# Substitutions in a minibinder against Emticicia RidA

The target was the enamine deaminase RidA from Emticicia.

Target sequence: MITVQVSGSLQPAGHYAHAVVSNGLVFTSGILPIKIKTSEKLPVESGIEEQAAVVFDNLKQILAEAGSDATKVVKTTVYITDGNHWGVVNQLYATFFGNHKPARSIIPVKELHFGYQIELEAVAEL

Starting binder sequence: SNNFTGLGSFNRYDRQNYKDAIKKAKSLIAAFRKTGEEKYLIEANQLLRAFVALMKVLGEEEIEKEGKALLAEVNALLEKYFPQ

This is the structural model for those sequences.
Amino acid sequence: MITVQVSGSLQPAGHYAHAVVSNGLVFTSGILPIKIKTSEKLPVESGIEEQAAVVFDNLKQILAEAGSDATKVVKTTVYITDGNHWGVVNQLYATFFGNHKPARSIIPVKELHFGYQIELEAVAEL
Amino acid sequence: SNNFTGLGSFNRYDRQNYKDAIKKAKSLIAAFRKTGEEKYLIEANQLLRAFVALMKVLGEEEIEKEGKALLAEVNALLEKYFPQ
Repeated sequence: MITVQVSGSLQPAGHYAHAVVSNGLVFTSGILPIKIKTSEKLPVESGIEEQAAVVFDNLKQILAEAGSDATKVVKTTVYITDGNHWGVVNQLYATFFGNHKPARSIIPVKELHFGYQIELEAVAEL
Repeated sequence: SNNFTGLGSFNRYDRQNYKDAIKKAKSLIAAFRKTGEEKYLIEANQLLRAFVALMKVLGEEEIEKEGKALLAEVNALLEKYFPQ
């Protein structure tokens, strides 16, 4: 088992790795709109499209550090706090993955940490 | 390839996805012009807002500019034909 931390990033604030690699699979932690390299928190009042863009950019960096990429993602779970955001989130997701279609759940939740509107976790192959 | 390209995070796979998103946005605008149905502009607006935000975060300035131009067109059509 290998823990993954994006090169040049600060240590996570909590007790977690950016991802864990085990048995040829990459398991990411929950990814929030906090820039993974700098730990800069996006303001919570930022639009959903800005929050989602940071989340997916973080995913890209974590996958690359693990030796994977977006084409190898097999499962995603997307947490949203407002069902009205489904359309924009779906469009950003589709733009990010292109013709690749991971198994996907988009789940409405009551709250996310810090008051963010989106969180993502993913499983990928190496 | 899917490795370092030397000038940022943009690569061949990502470039194709972004071209496909722009093509989809243009197709939605064309569908609006053919049918007059607001739903195509709503979908194009959502796509282009997501696209512009993603390109901005990735630092893809030229591609972001293209998305902004299309978003401005969609918003102008929405204002003209479906004012709030």

All structures here were computed, and each change in binding reflects a prediction model's assessment of the interface, not a measurement.

## Y13->F

Y13->F left predicted binding about the same, so the starting design remained the reference. In the binder's first helix, the tyrosine lay against target T71 and hydrogen-bonded to the backbone of target F97. Phenylalanine kept the T71 contact and gave up the bond, suggesting that the hydroxyl contributed little.

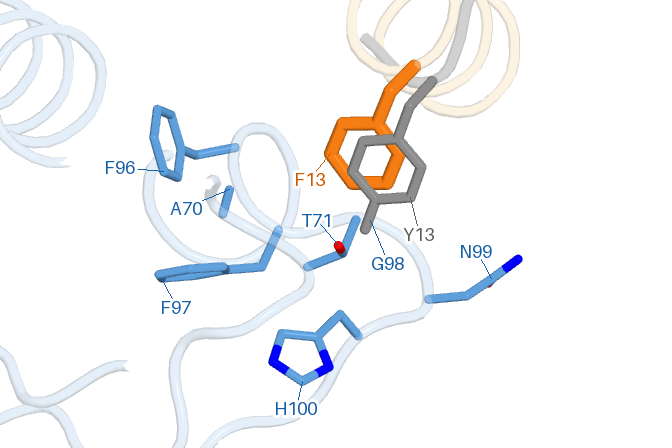
Y13->F near target T71 and F97, with the old side chain in gray, the new one in orange and target residues in blue. In every panel, a dashed line is a polar contact in that particular model; the text goes by what most predictions agree on, which may be fewer bonds.

## A50->G

A50->G was predicted to strengthen binding, and this variant became the reference. The alanine, in the binder's second helix, had rested against target Q91 and L92, whereas glycine only grazed target E49, V88 and L92. Since less side chain did better, the helix probably approached the target too closely here to fit even a methyl group comfortably.

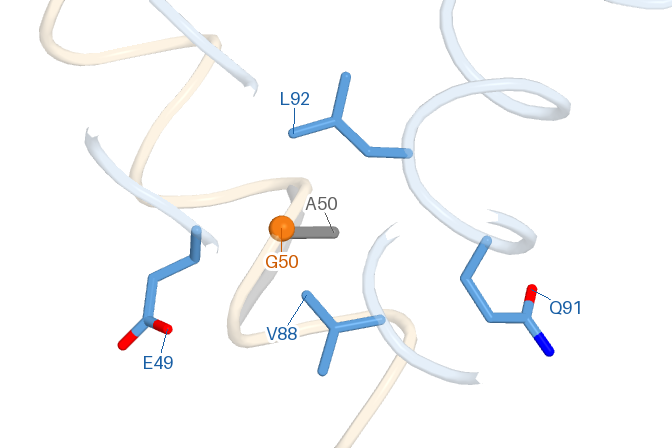
A50->G among target E49, V88, Q91 and L92.

## N17->G + L47->V

Predicted affinity held steady with N17->G + L47->V, and neither was kept. Glycine in the first helix lost the asparagine's hydrogen bond to the target F96 backbone, while valine in the second still met target Q91. Elsewhere, binder D14 lost its salt bridge to target K60, and binder Y18 and L54 gained contact with target T95. The gains and losses may have cancelled.

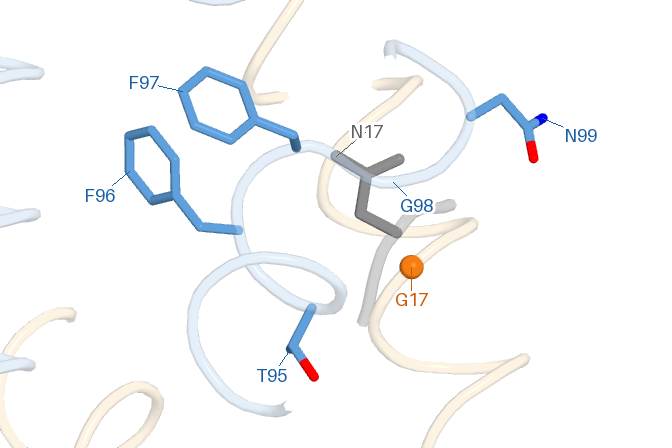
N17->G beside target T95, F96 and G98.

## G50->F

G50->F made a far poorer predicted binder. Where glycine had hardly reached the target, the ring pressed against target E49, A52, A53, F56, L92, T95 and F96. The binder shifted, and its N17, A21 and K24 lost contacts with target G98, T95 and Q91, respectively. The ring apparently made room for itself by displacing the binder, so its many contacts were no sign of a good fit.

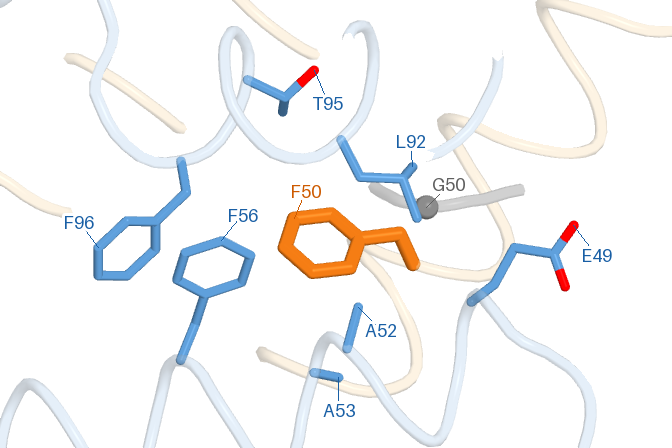
G50->F with target E49, F56, L92 and F96.

## S1->Y + N17->L

Predicted affinity decreased with S1->Y + N17->L. Binder position 1, in the terminal loop, had no persistent contact either way. Leucine lost the hydrogen bond to the target F96 backbone and only skimmed that region, and binder A21 came away from target T95. Glycine had lost the same bond without a net penalty, so leucine's bulk may have mattered, though neither substitution was tested alone.

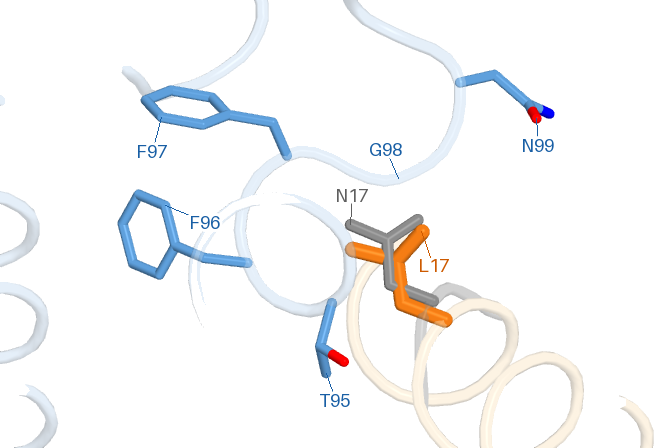
N17->L alongside target T95, F96, F97 and G98.

## D14->L + Y18->M

The first-helix pair D14->L + Y18->M increased predicted affinity, and both were carried forward. Leucine replaced the salt bridge to target K60 with packing against the same lysine, whose long aliphatic stem can suit a nonpolar neighbor. The tyrosine had only brushed target K60 and T95, and methionine made no lasting contact.

Binder F10 also settled against target K60 and A70, and binder Y13 gained a hydrogen bond to the target H100 backbone. The helix may have seated better overall, but the credit could not be divided between the substitutions.

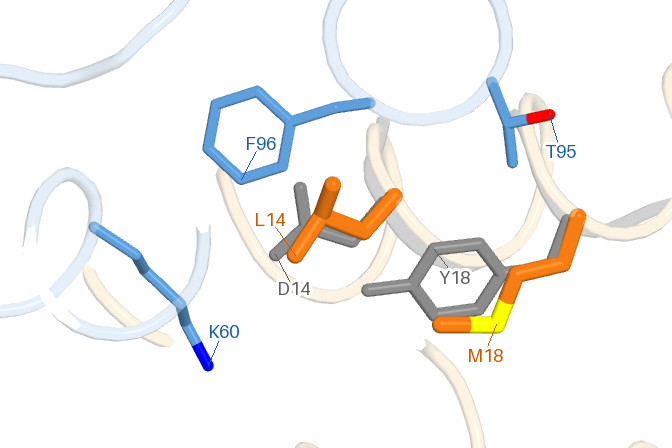
D14->L + Y18->M with target K60, T95 and F96.

## L14->Q + N45->R

Against the new reference, L14->Q + N45->R was predicted to weaken binding. Glutamine made only glancing contact with target K60 and F96, and binder position 45, in the second helix, stayed clear of the target. Binder N17 lost a hydrogen bond to the target T95 backbone, and binder K24 and E43 lost theirs to target Q91, although binder Q46 gained one. Losing the leucine's packing on K60 was a plausible cause.

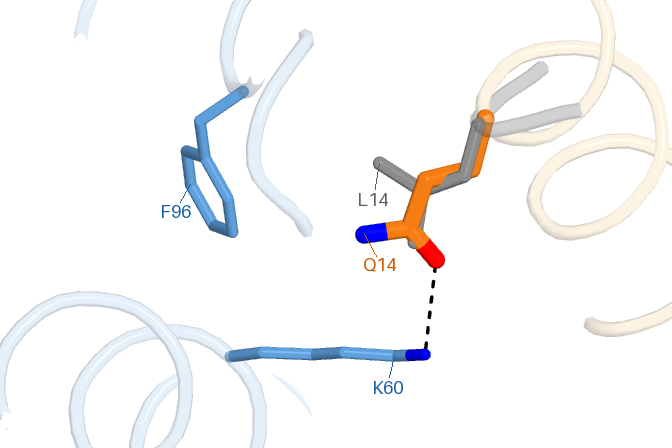
L14->Q next to target K60 and F96.

## A21->Y + G50->V

Predicted affinity fell sharply with A21->Y + G50->V. In the reference, A21 in the binder's first helix touched target T95, and binder G50 lay close to target E49, V88 and L92. The variant could not be placed reliably, so its contacts were unknown. Crowding at position 50 would fit the alanine and phenylalanine results, but the tyrosine may also have been too large.

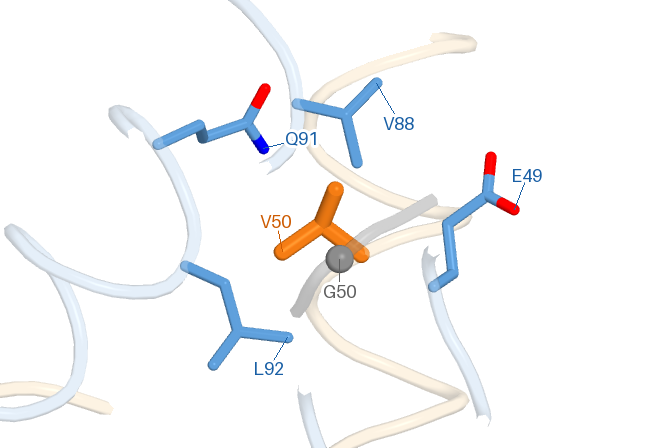
G50->V with target E49, V88, Q91 and L92.

## A21->T + L47->E

A21->T + L47->E gave a poorer predicted binder. Threonine turned the alanine's contact with target T95 into a hydrogen bond, and glutamate lay against target Q91 as leucine had. Binder E43 lost its hydrogen bond to Q91, but other contacts appeared, including binder Y13 with the target N99 backbone. The contacts did not clearly explain the decline.

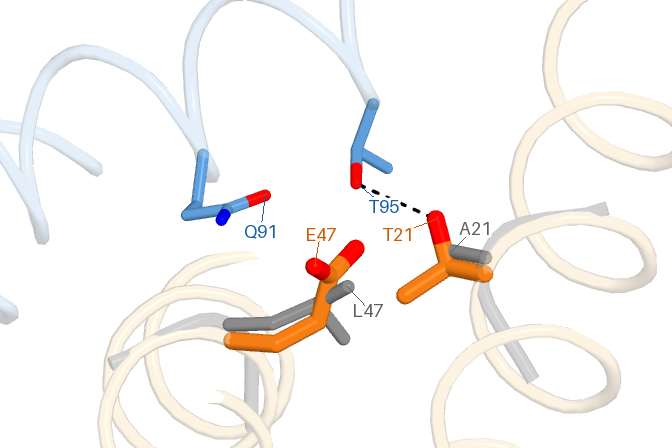
A21->T + L47->E beside target Q91 and T95.

## M55->A + L58->E

The variant with M55->A + L58->E was a better predicted binder and took over as the reference. Both sites lay in the binder's second helix, where position 55 had no steady target contact before or after. The leucine had scarcely reached target D57 and K60, whereas glutamate formed a salt bridge with K60, despite sitting near the like charge of D57.

Binder L7 also gained contact with target A64, while binder A21 and K24 lost theirs with target T95 and Q91. The salt bridge seemed the likeliest source of the gain, though the alanine could have helped indirectly.

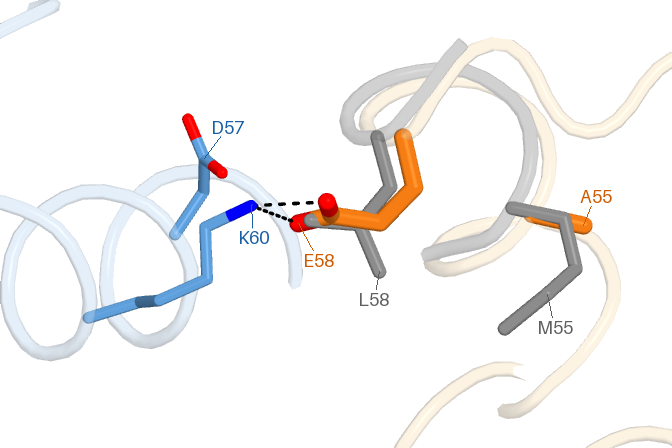
M55->A + L58->E with target D57 and K60.

## E58->M

On its own, E58->M was predicted to be harmful. Methionine lay against target D57 and F96 but could not keep the salt bridge to target K60. Binder L7 also left target K60 and A64, and binder F10 left target T71. A polar partner for the lysine appeared to be worth more than nonpolar packing or relief from the repulsion with D57.

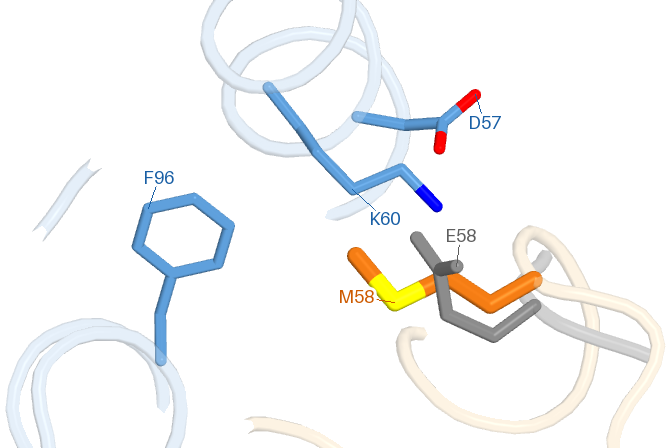
E58->M near target D57, K60 and F96.

## L7->Q + L47->F

L7->Q + L47->F was predicted to weaken binding greatly. Early in the first helix, glutamine kept the leucine's contact with target A64 but lost target K60, while phenylalanine still met target Q91. Binder N17 and L54 lost packing with target T95 and A53, respectively. A polar group in a nonpolar contact or an oversized ring could each have hurt, but these modest changes did not account for so large a drop.

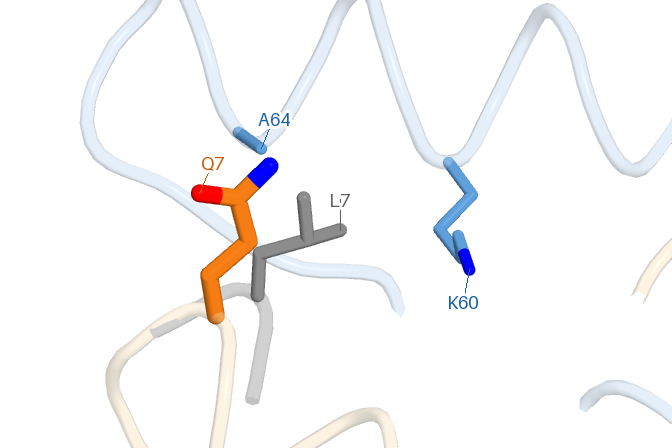
L7->Q beside target K60 and A64.

## F51->T

F51->T was predicted to be harmless, but it brought no gain and was not adopted. The ring, in the second helix, had leaned on target T95, which threonine only just reached. That contact seemed dispensable.

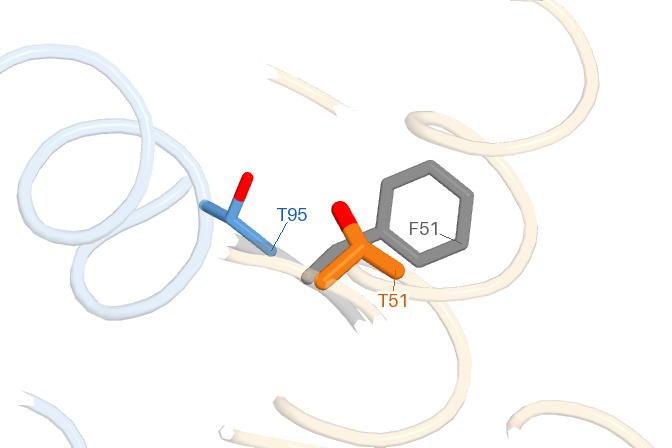
F51->T next to target T95.

## N11->Q + R49->T

With N11->Q + R49->T, predicted affinity decreased. Glutamine preserved the first-helix hydrogen bond to target K60. In the second helix, threonine touched target E49 and V88 but lacked the arginine's salt bridge to E49, and binder L54 lost contact with target A53 and F96. The missing charge pair was the more likely cause, although it was not isolated.

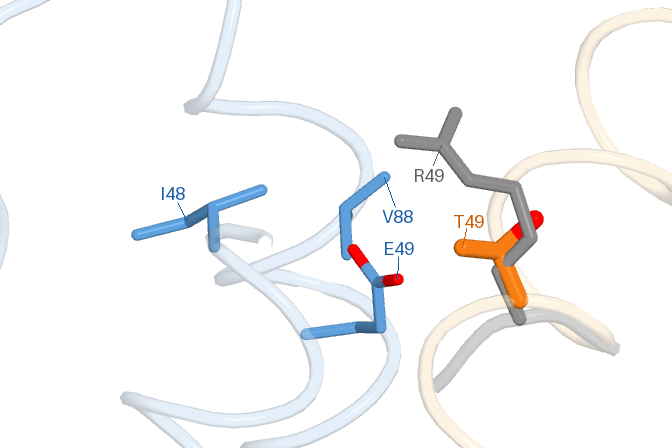
R49->T with target I48, E49 and V88.

## N11->D + E58->Q

N11->D + E58->Q made no appreciable difference to predicted binding, and the reference stood. Aspartate converted the hydrogen bond with target K60 into a salt bridge. Glutamine gave up the glutamate's bridge, along with its repulsion from target D57, and hydrogen-bonded to both D57 and K60. The lysine thus retained a charged and a neutral partner, which may explain the even result.

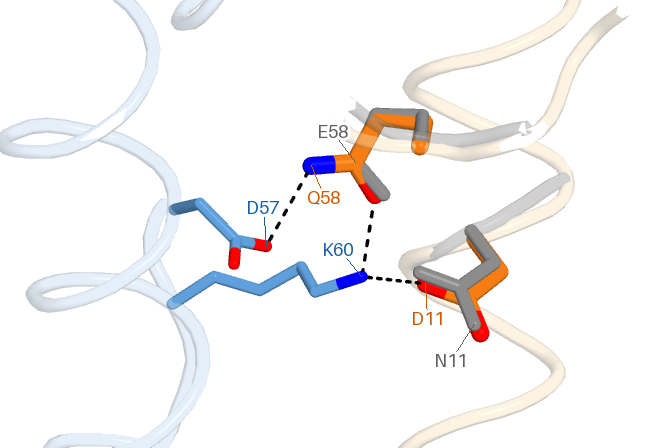
N11->D + E58->Q around target D57 and K60.

## N3->H + E58->Q

Predicted affinity was essentially unchanged by N3->H + E58->Q, and neither was retained. Histidine, in the binder's terminal loop, lost the asparagine's hydrogen bond to target K72. Glutamine again bonded to target D57 and K60, now without an aspartate at binder position 11 to compensate. This suggested that position 58 needed a polar group more than a charge.

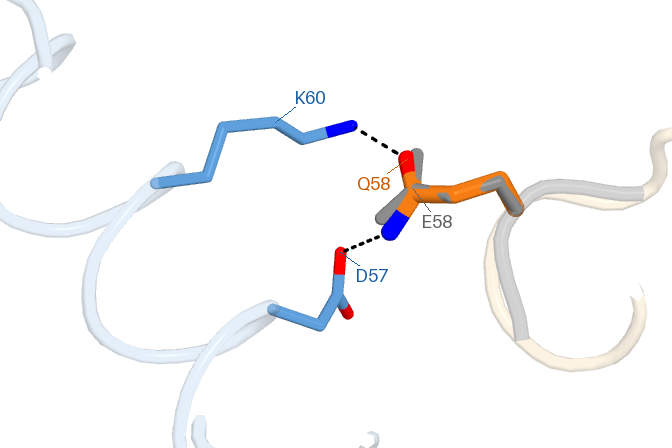
E58->Q beside target D57 and K60.

## F10->S + A53->R

F10->S + A53->R produced a much poorer predicted binder. In the reference, F10 in the binder's first helix nestled among target K60, A70, T71 and F96, and A53 in its second helix touched target E49. No dependable arrangement emerged for the variant. Serine would have left the ring's site empty, and arginine may have been too large despite its complementary charge. Either could have been responsible.

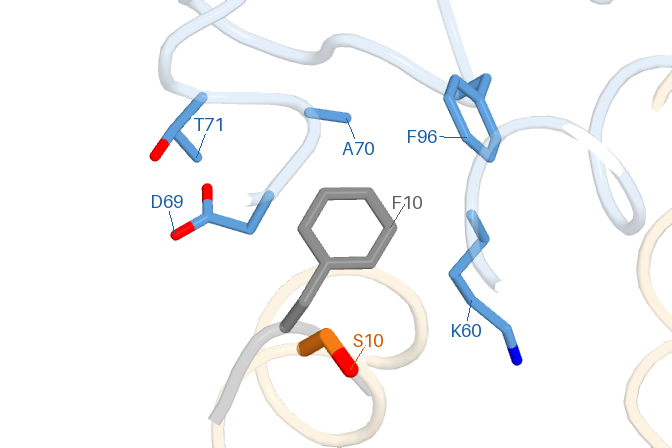
F10->S, with the variant laid onto the reference's pose, near target K60, A70, T71 and F96.

## The final design and what the target favors

The best design carried D14->L + Y18->M + A50->G + M55->A + L58->E and was a far better predicted binder than the start, with a confidently modelled interface.

Final binder sequence: SNNFTGLGSFNRYLRQNMKDAIKKAKSLIAAFRKTGEEKYLIEANQLLRGFVALAKVEGEEEIEKEGKALLAEVNALLEKYFPQ

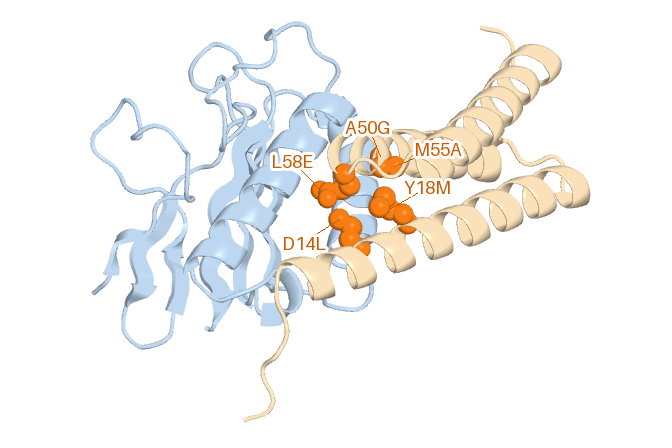
The final complex, with the target in pale blue, the binder in pale orange and side chains that differ from the start as orange spheres.

On the binder's first helix, the predictions favored nonpolar side chains at L7, F10 and L14, which together covered target K60, A64, A70, T71 and F96. Every variant that made one of them polar did worse, although each carried a second substitution. Beside them, binder position 13 accepted either tyrosine or phenylalanine against target T71, and binder N17 bonded to the backbone of target T95 and F96, where glycine appeared tolerable and leucine less so.

On the second helix, the clearest preference was for glycine at position 50. Around it, binder Q46, L47, L54 and V57 lay against the target helices bearing A53, D57, V88, Q91 and L92. The predictions also favored keeping binder R49 opposite target E49, and offering target K60 polar partners, charged or neutral, from binder positions 11 and 58. The ring at binder position 51 and the hydrogen bond from position 3 seemed to matter little.

The predictions argued most directly against bulk at binder position 50 and a nonpolar residue at 58. Paired substitutions also suggested caution with larger side chains at binder positions 21 and 53, and with an aromatic or acidic residue at 47.